Scientist: How does this 71-residue minibinder sit on its target, a cupin type-2 domain-containing protein?

Target: MNAHLIPLAENAGVPNNPQLPARRYPSALKGQSAAQVRDHLKARDWFGSWTGQIYNFHHYHSHAHEVIVVLRGQAGVILGGAGGPELSVGEGDVLLIPAGVGHCSLHHSADFQIMGAYAAGRSWDICRPEDTDLAWARARIAEVPDWVQEPV

Starting design: MKKLKISKERRKELDNLPMKYRRGEMTALEAVIALLKHLMKQGYSLEEAMEEAYNYFPNIEEYEEEAKKLE

Predicted structure:
């Protein structure tokens, strides 16, 4: 699968991940049901799936790599903290969001829904830039093993 | 509309409820109701709590009928 790499330096109080760029896979899982997406992700070592929304406040996970698959609808998503790149995402799009990488929804269609999952099913947290010490976050991010397989 | 100042500790408590939903420990309805109750205990009106909970659940209107029972 041809990933679009989005390297993100520390920005706006968000550590991002200096070693691991975010990845976008346009329409990679288009036309699949939620169950098919979950089974596909599990087969590639991405567990702990849930369906829902992208929060509309900027946040990151200090100790887990996340994948987001758009199941339906469309949204605008900003990565990497305030002023970072904005992506338009739609059905079947896949975002790999490494530990530390900020993300936030800016707008979405009424029917927008995603599936999220985590590499190796790692425990995850919610870190907000305004609440989280950067040195602490960087140390936790450095402890996260690389994923075994890309999500698509 | 006024915006109550929420401490870092309180924000951590609020974040836990949507996380429980994502971990499968609560249904979405259970998490929304718990979130609203927590906010109202901090002094939010139901309307204010719904607006804050929107940050976690942008589809909050789907739960409006159950939420009204909290008033």
């Amino acid at each position: 699968m041809n990933a679009h790499l989005i390297p993100l330096a520390e920005n706006a109080g968000v550590p991002n991940n200096p070693q691991l760029p975010a990845r976008r896979y346009p329409s990679a899982l288009k036309g699949q049901s939620a169950a098919q997406v979950r089974d596909h992700l599990k087969a590639r070592d991405w567990f702990g799936s849930w369906t829902g929304q992208i929060y509309n406040f900027h946040h990151y996970h200090s100790h887990a790599h996340e994948v987001i698959v758009v199941l339906r609808g469309q949204a605008g998503v900003i990565l990497g903290g305030a002023g970072g790149p904005e992506l338009s995402v739609g059905e079947g799009d896949v975002l790999l969001i490494p530990a530390g990488v900020g993300h936030c929804s800016l707008h979405h269609s009424a029917d927008f829904q995603i599936m999220g999952a985590y590499a190796a099913g790692r425990s995850w947290d919610i870190c907000r830039p305004e609440d989280t010490d950067l040195a602490w976050a960087r140390a936790r991010i450095a402890e996260v093993p690389d994923w075994v397989q890309e999500p698509v | 509309m006024k915006k109550l100042k929420i401490s870092k500790e309180r924000r951590k408590e609020l974040d836990n409820l949507p996380m429980k939903y994502r971990r499968g420990e609560m249904t979405a309805l259970e998490a929304v109701i718990a979130l609203l109750k927590h906010l109202m205990k901090q002094g939010y009106s139901l309307e204010e709590a719904m607006e804050e909970a929107y940050n976690y659940f942008p589809n909050i209107e789907e739960y409006e009928e159950e939420a009204k029972k909290l008033e």

Colleague: Every structure and outcome here is a computed prediction, untested by experiment. The binder's first helix lies across target W50, Y55 and the stretch from W124 to D131. Its third helix meets the target loop at Y55, N56 and F57.

Scientist: The first trial changes the binder's K to W at position 8, D to E at 15 and R to Y at 23. Would predicted binding suffer?

Colleague: Yes, so the starting design stays. These first-helix residues originally bond to target D131, R128 and W124, respectively. The variant cannot be placed reliably, leaving its contacts unknown.

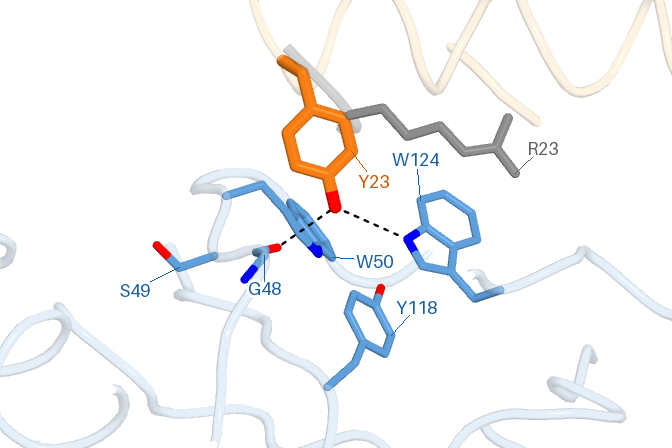
R to Y at position 23 near target W50 and W124, with the old side chain gray, the new orange and target residues blue. Only one of the repeated predictions is pictured each time, with dashes for its possible hydrogen bonds; the description keeps to bonds found in a majority of the models.

Scientist: Gain, loss or neutral: P to S at position 18, H to V at 38 and P to G at 58?

Colleague: A large predicted gain, and all are carried forward. Binder S18 still rests against target Y55 and adds a hydrogen bond to it; removing proline may also steady the first helix. Binder loop residue G58 only grazes target Q53 and H108, where proline packed. Position 38, in the second helix, makes no lasting contact either way.

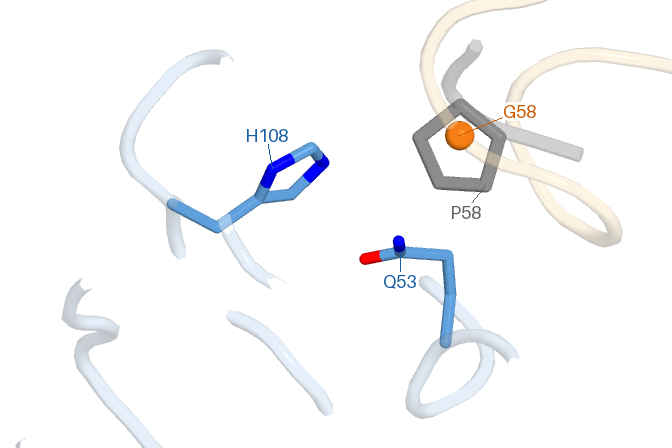
P to G at position 58, with target Q53 and H108.

Scientist: True or false: K to R at position 8, M to Y at 19 and Y to Q at 56 would favor binding.

Colleague: False; predicted binding is far worse, with no dependable placement. Binder M19 lay against target W124, D125 and I126, and binder Y56 against target Y55 and F57. Glutamine may cover those aromatic rings poorly.

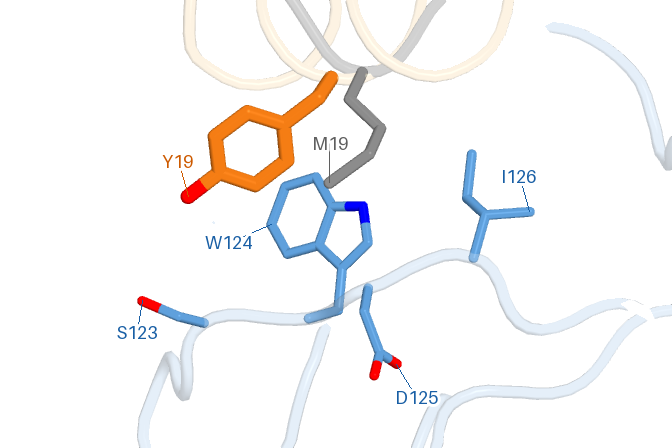
M to Y at position 19, with target W124, D125 and I126.

Scientist: Would binding suffer with R to M at position 11, S to T at 18 and R to H at 22?

Colleague: Yes, greatly, in the prediction. Uncharged binder M11 loses the salt bridge to target D131, and binder T18 loses the hydrogen bond to target Y55. The shorter binder H22 still touches target W50 and W124 but no longer bonds to the Q53 backbone.

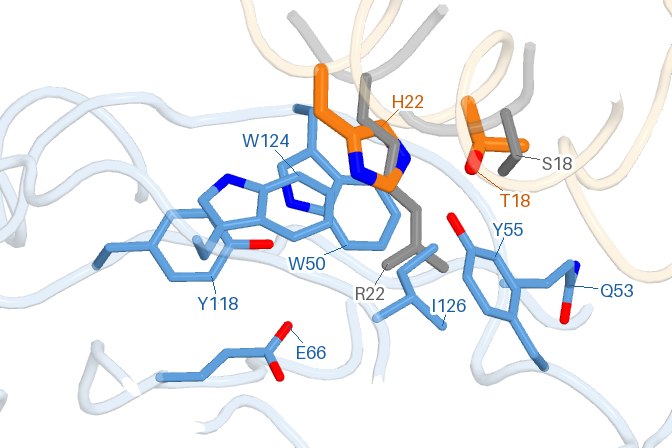
R to H at position 22 and S to T at 18, with target W50, Y55 and W124.

Scientist: How would you label D to W at position 15, S to Y at 18 and R to D at 23?

Colleague: A large predicted loss. Tryptophan cannot reproduce binder D15's salt bridge to target R128, and the new rings may crowd this helix face, though the variant's placement is uncertain.

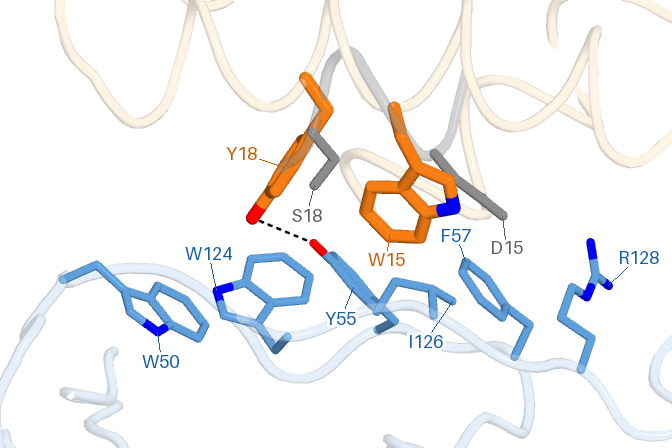
D to W at position 15 and S to Y at 18, with target Y55, I126 and R128.

Scientist: True or false: K to G at position 8, R to K at 22 and Y to R at 56 would help.

Colleague: False; modelled binding falls sharply, and the binder shifts. Its G8 loses target D131, and its K22 keeps the aromatic contacts but misses the target Q53 backbone. At position 56, a hydrogen bond to target R128 gives way to a nearby positive charge, probably repulsive.

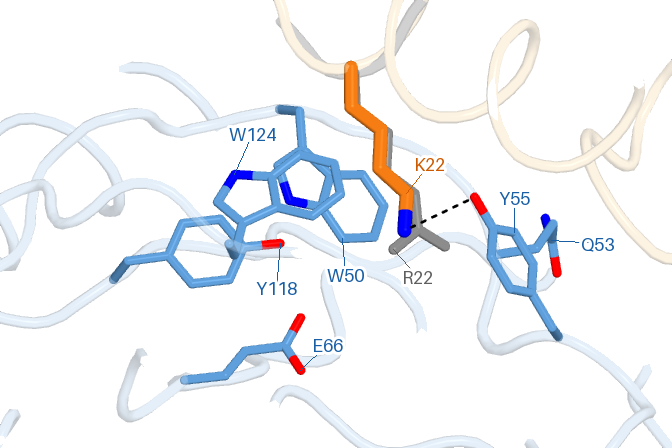
R to K at position 22, with target W50, Q53 and Y55.

Scientist: Would R to L at position 11, M to L at 19 and R to K at 22 hurt binding?

Colleague: Yes, it is predicted to suffer badly. No clear arrangement emerges, but leucine cannot maintain binder R11's salt bridge to target D131, which may contribute.

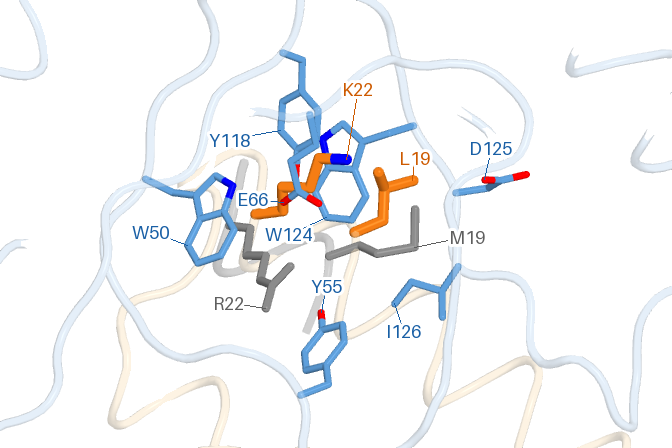
R to K at position 22 and M to L at 19, overlaid on the earlier pose near target W50, W124 and I126.

Scientist: Gain, loss or neutral: K to E at position 8, M to P at 19 and F to M at 57?

Colleague: A large computed loss, without a trustworthy pose. Proline may distort the first helix, and glutamate could repel target D131, which binder K8 contacted. Binder F57, in the third helix, only brushed target Q53.

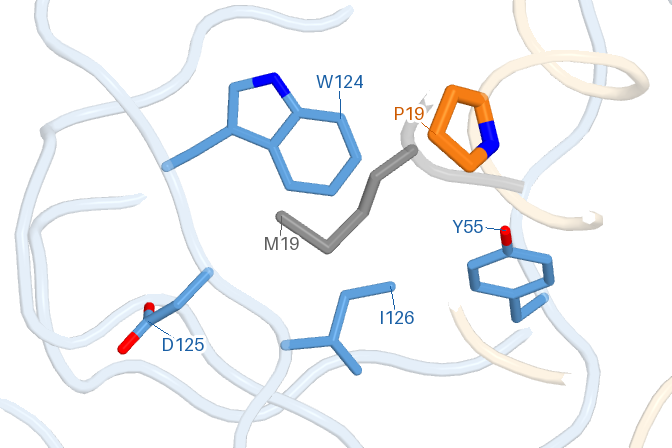
M to P at position 19, with target W124 and I126.

Scientist: True or false: S to G at position 18, Y to F at 21 and Y to E at 56 would improve on the best design so far.

Colleague: False; expected binding is much weaker, and the placement unresolved. Each replacement removes a hydroxyl from a residue that hydrogen-bonded to the target, at Y55, the T51 backbone and R128, respectively.

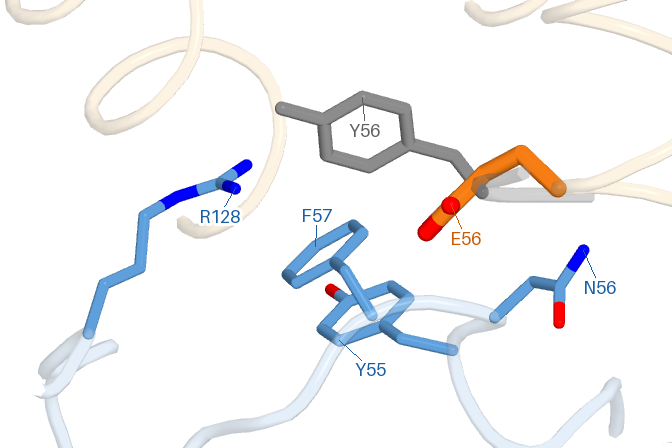
Y to E at position 56, overlaid on the earlier pose near target Y55, F57 and R128.

Scientist: Would binding suffer with Y to H at position 44 and E to Q at 51?

Colleague: No, predicted binding improves, and both are kept. Position 44 sits in a loop and 51 in the third helix. Neither holds a target contact before or after, so the contacts don't explain this.

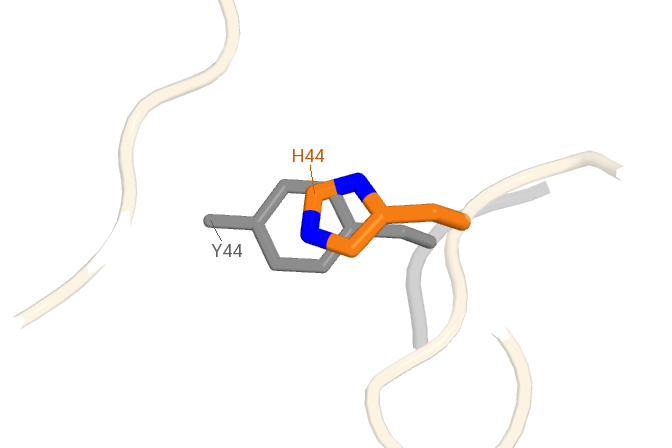
Y to H at position 44, with no target residue near enough to draw.

Scientist: What label fits M to F at position 19, Y to A at 21 and G to A at 58?

Colleague: A large predicted loss. Binder F19 touches target W124 but loses I126, binder A21 gives up the bond to target T51, and binder A58 merely skims target Q53. Hydrogen bonds to the target backbone at W124, N56 and A110 also disappear.

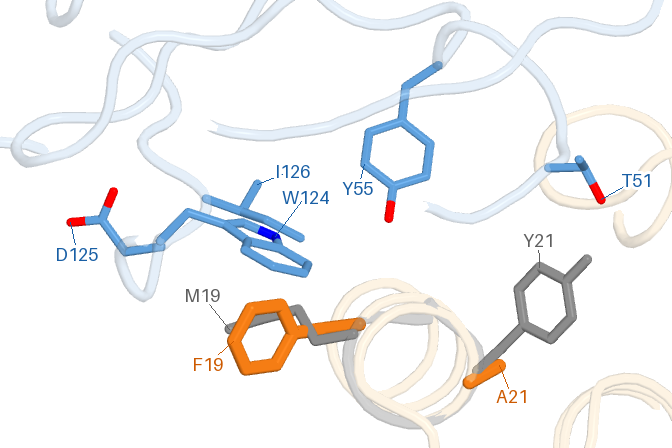
M to F at position 19 and Y to A at 21, with target T51, W124 and I126.

Scientist: True or false: D to Y at position 15, R to H at 22 and F to K at 57 would favor binding.

Colleague: False; the prediction is far worse. The new contacts are uncertain, but losing binder D15's pairing with target R128 and binder R22's reach toward target Q53 could both matter.

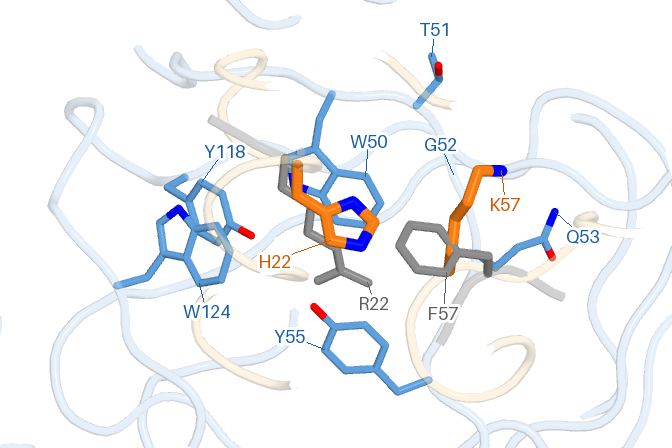
R to H at position 22 and F to K at 57, overlaid on the earlier pose near target W50, Q53 and Y55.

Scientist: Would M to F at position 19 and Y to F at 56 weaken binding?

Colleague: Yes, a steep drop is predicted. Binder F56 still meets target Y55 and F57 but lacks the hydroxyl to bond with R128. Binder F19 again misses target I126, perhaps fitting less well than flexible methionine. Hydrogen bonds to target D131, W124 and H108 go too.

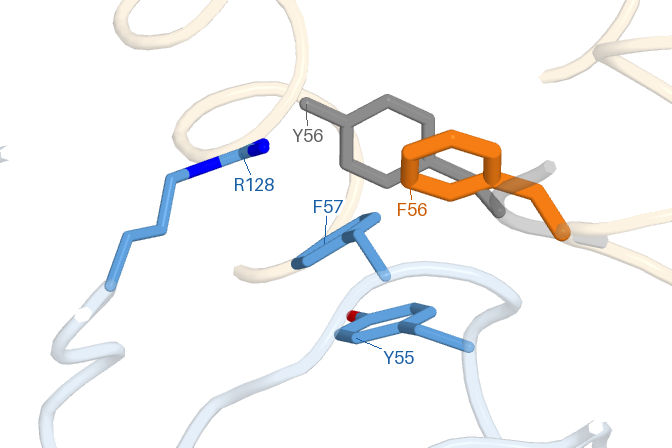
Y to F at position 56, with target Y55, F57 and R128.

Scientist: Gain, loss or neutral: I to L at position 6, R to K at 11 and L to I at 35?

Colleague: A predicted gain, giving a new best design so far. Binder K11 remains beside the like-charged target R128, but forms salt bridges with both E130 and D131, where arginine paired only with D131. Binder K3 also gains a bond to the target N56 backbone. Positions 6, in a loop, and 35, in the second helix, lack stable target contacts but could contribute indirectly.

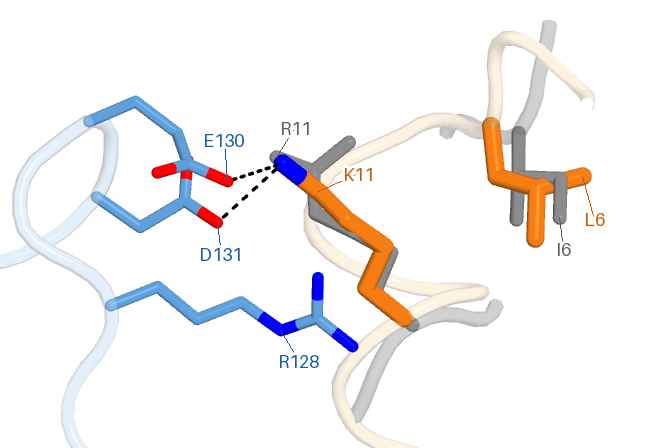
R to K at position 11 and I to L at 6, with target R128, E130 and D131.

Scientist: True or false: S to I at position 18, R to D at 23 and N to G at 59 would strengthen binding.

Colleague: False; computed binding is much poorer. Binder I18 gains nonpolar contacts but cannot hydrogen-bond to target Y55. Binder D23 bonds to target W124, though no longer to its backbone, and binder loop residue G59 loses target A110. The binder shifts, and its R22 gains bonds to target E66 and Y118, apparently without compensating.

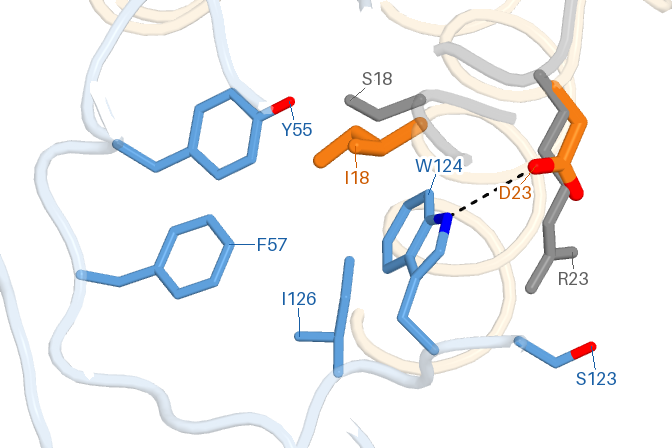
S to I at position 18 and R to D at 23, with target Y55, W124 and I126.

Scientist: Would binding suffer with K to R at position 11, S to P at 18 and G to P at 58?

Colleague: Yes, severely, as modelled. Restoring these starting residues removes the salt bridge to target E130 and the hydrogen bond to target Y55, along with bonds to target N56 and H108. This suggests the earlier replacements here matter, without separating their effects.

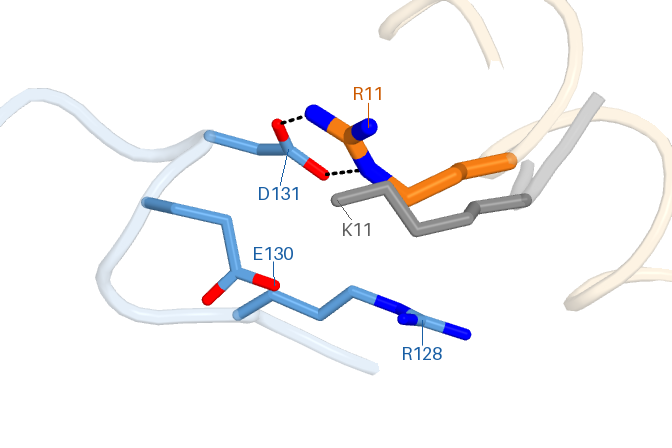
K to R at position 11, with target R128, E130 and D131.

Scientist: How would you label R to I at position 22 and G to T at 58?

Colleague: A large predicted loss. Binder I22 retains contact with target W50 and W124, but its nonpolar side chain cannot hydrogen-bond to Q53 or Y55. Binder T58 presses against target Q53 as proline did, and bonds to target N56 and H108 again disappear.

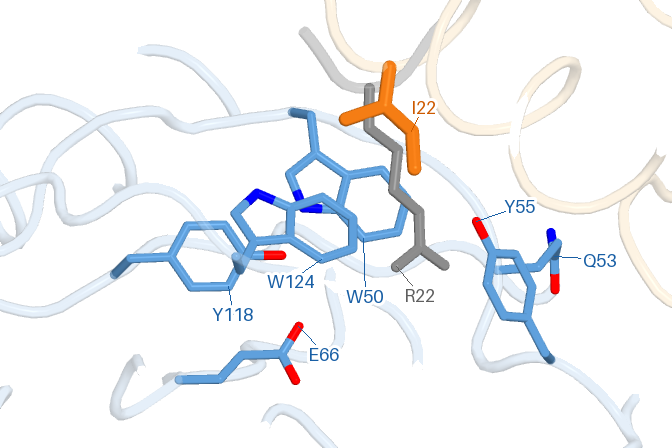
R to I at position 22, with target W50, Q53, Y55 and W124.

Scientist: Which design is best overall?

Colleague: The one carrying L6, K11, S18, I35, V38, H44, Q51 and G58. Its predicted binding is far better than the starting design's, and its interface is modelled with confidence.

Final design: MKKLKLSKERKKELDNLSMKYRRGEMTALEAVIAILKVLMKQGHSLEEAMQEAYNYFGNIEEYEEEAKKLE

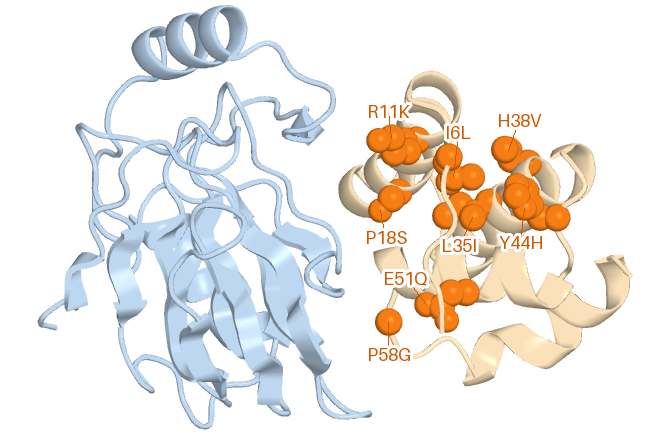
The final complex, with the target pale blue, the binder pale orange and changed side chains as orange spheres.

Scientist: What does this target want from a binder?

Colleague: The predictions favor side chains that combine packing with polar bonds. On the first helix, that means arginine at 22 against target W50, Y55 and W124, a small hydroxyl at 18 for target Y55, and flexible methionine at 19 for target W124 and I126. Binder D15 and K11 complement the charges of target R128, E130 and D131, while binder K8, Y21 and R23 hold the target backbone.

On the third helix, tyrosine at 56 offers a ring to target Y55 and F57 and a hydroxyl to R128. Binder Y54, N55 and nearby N59 bond to target H108, N56 and A110, respectively, with glycine favored at 58.

The predictions discourage proline at 18 or 19, bulky rings at 15, 18 or 19, shorter side chains at 22 and removing interface hydroxyls. Because every trial combines replacements, each single-position preference remains an inference.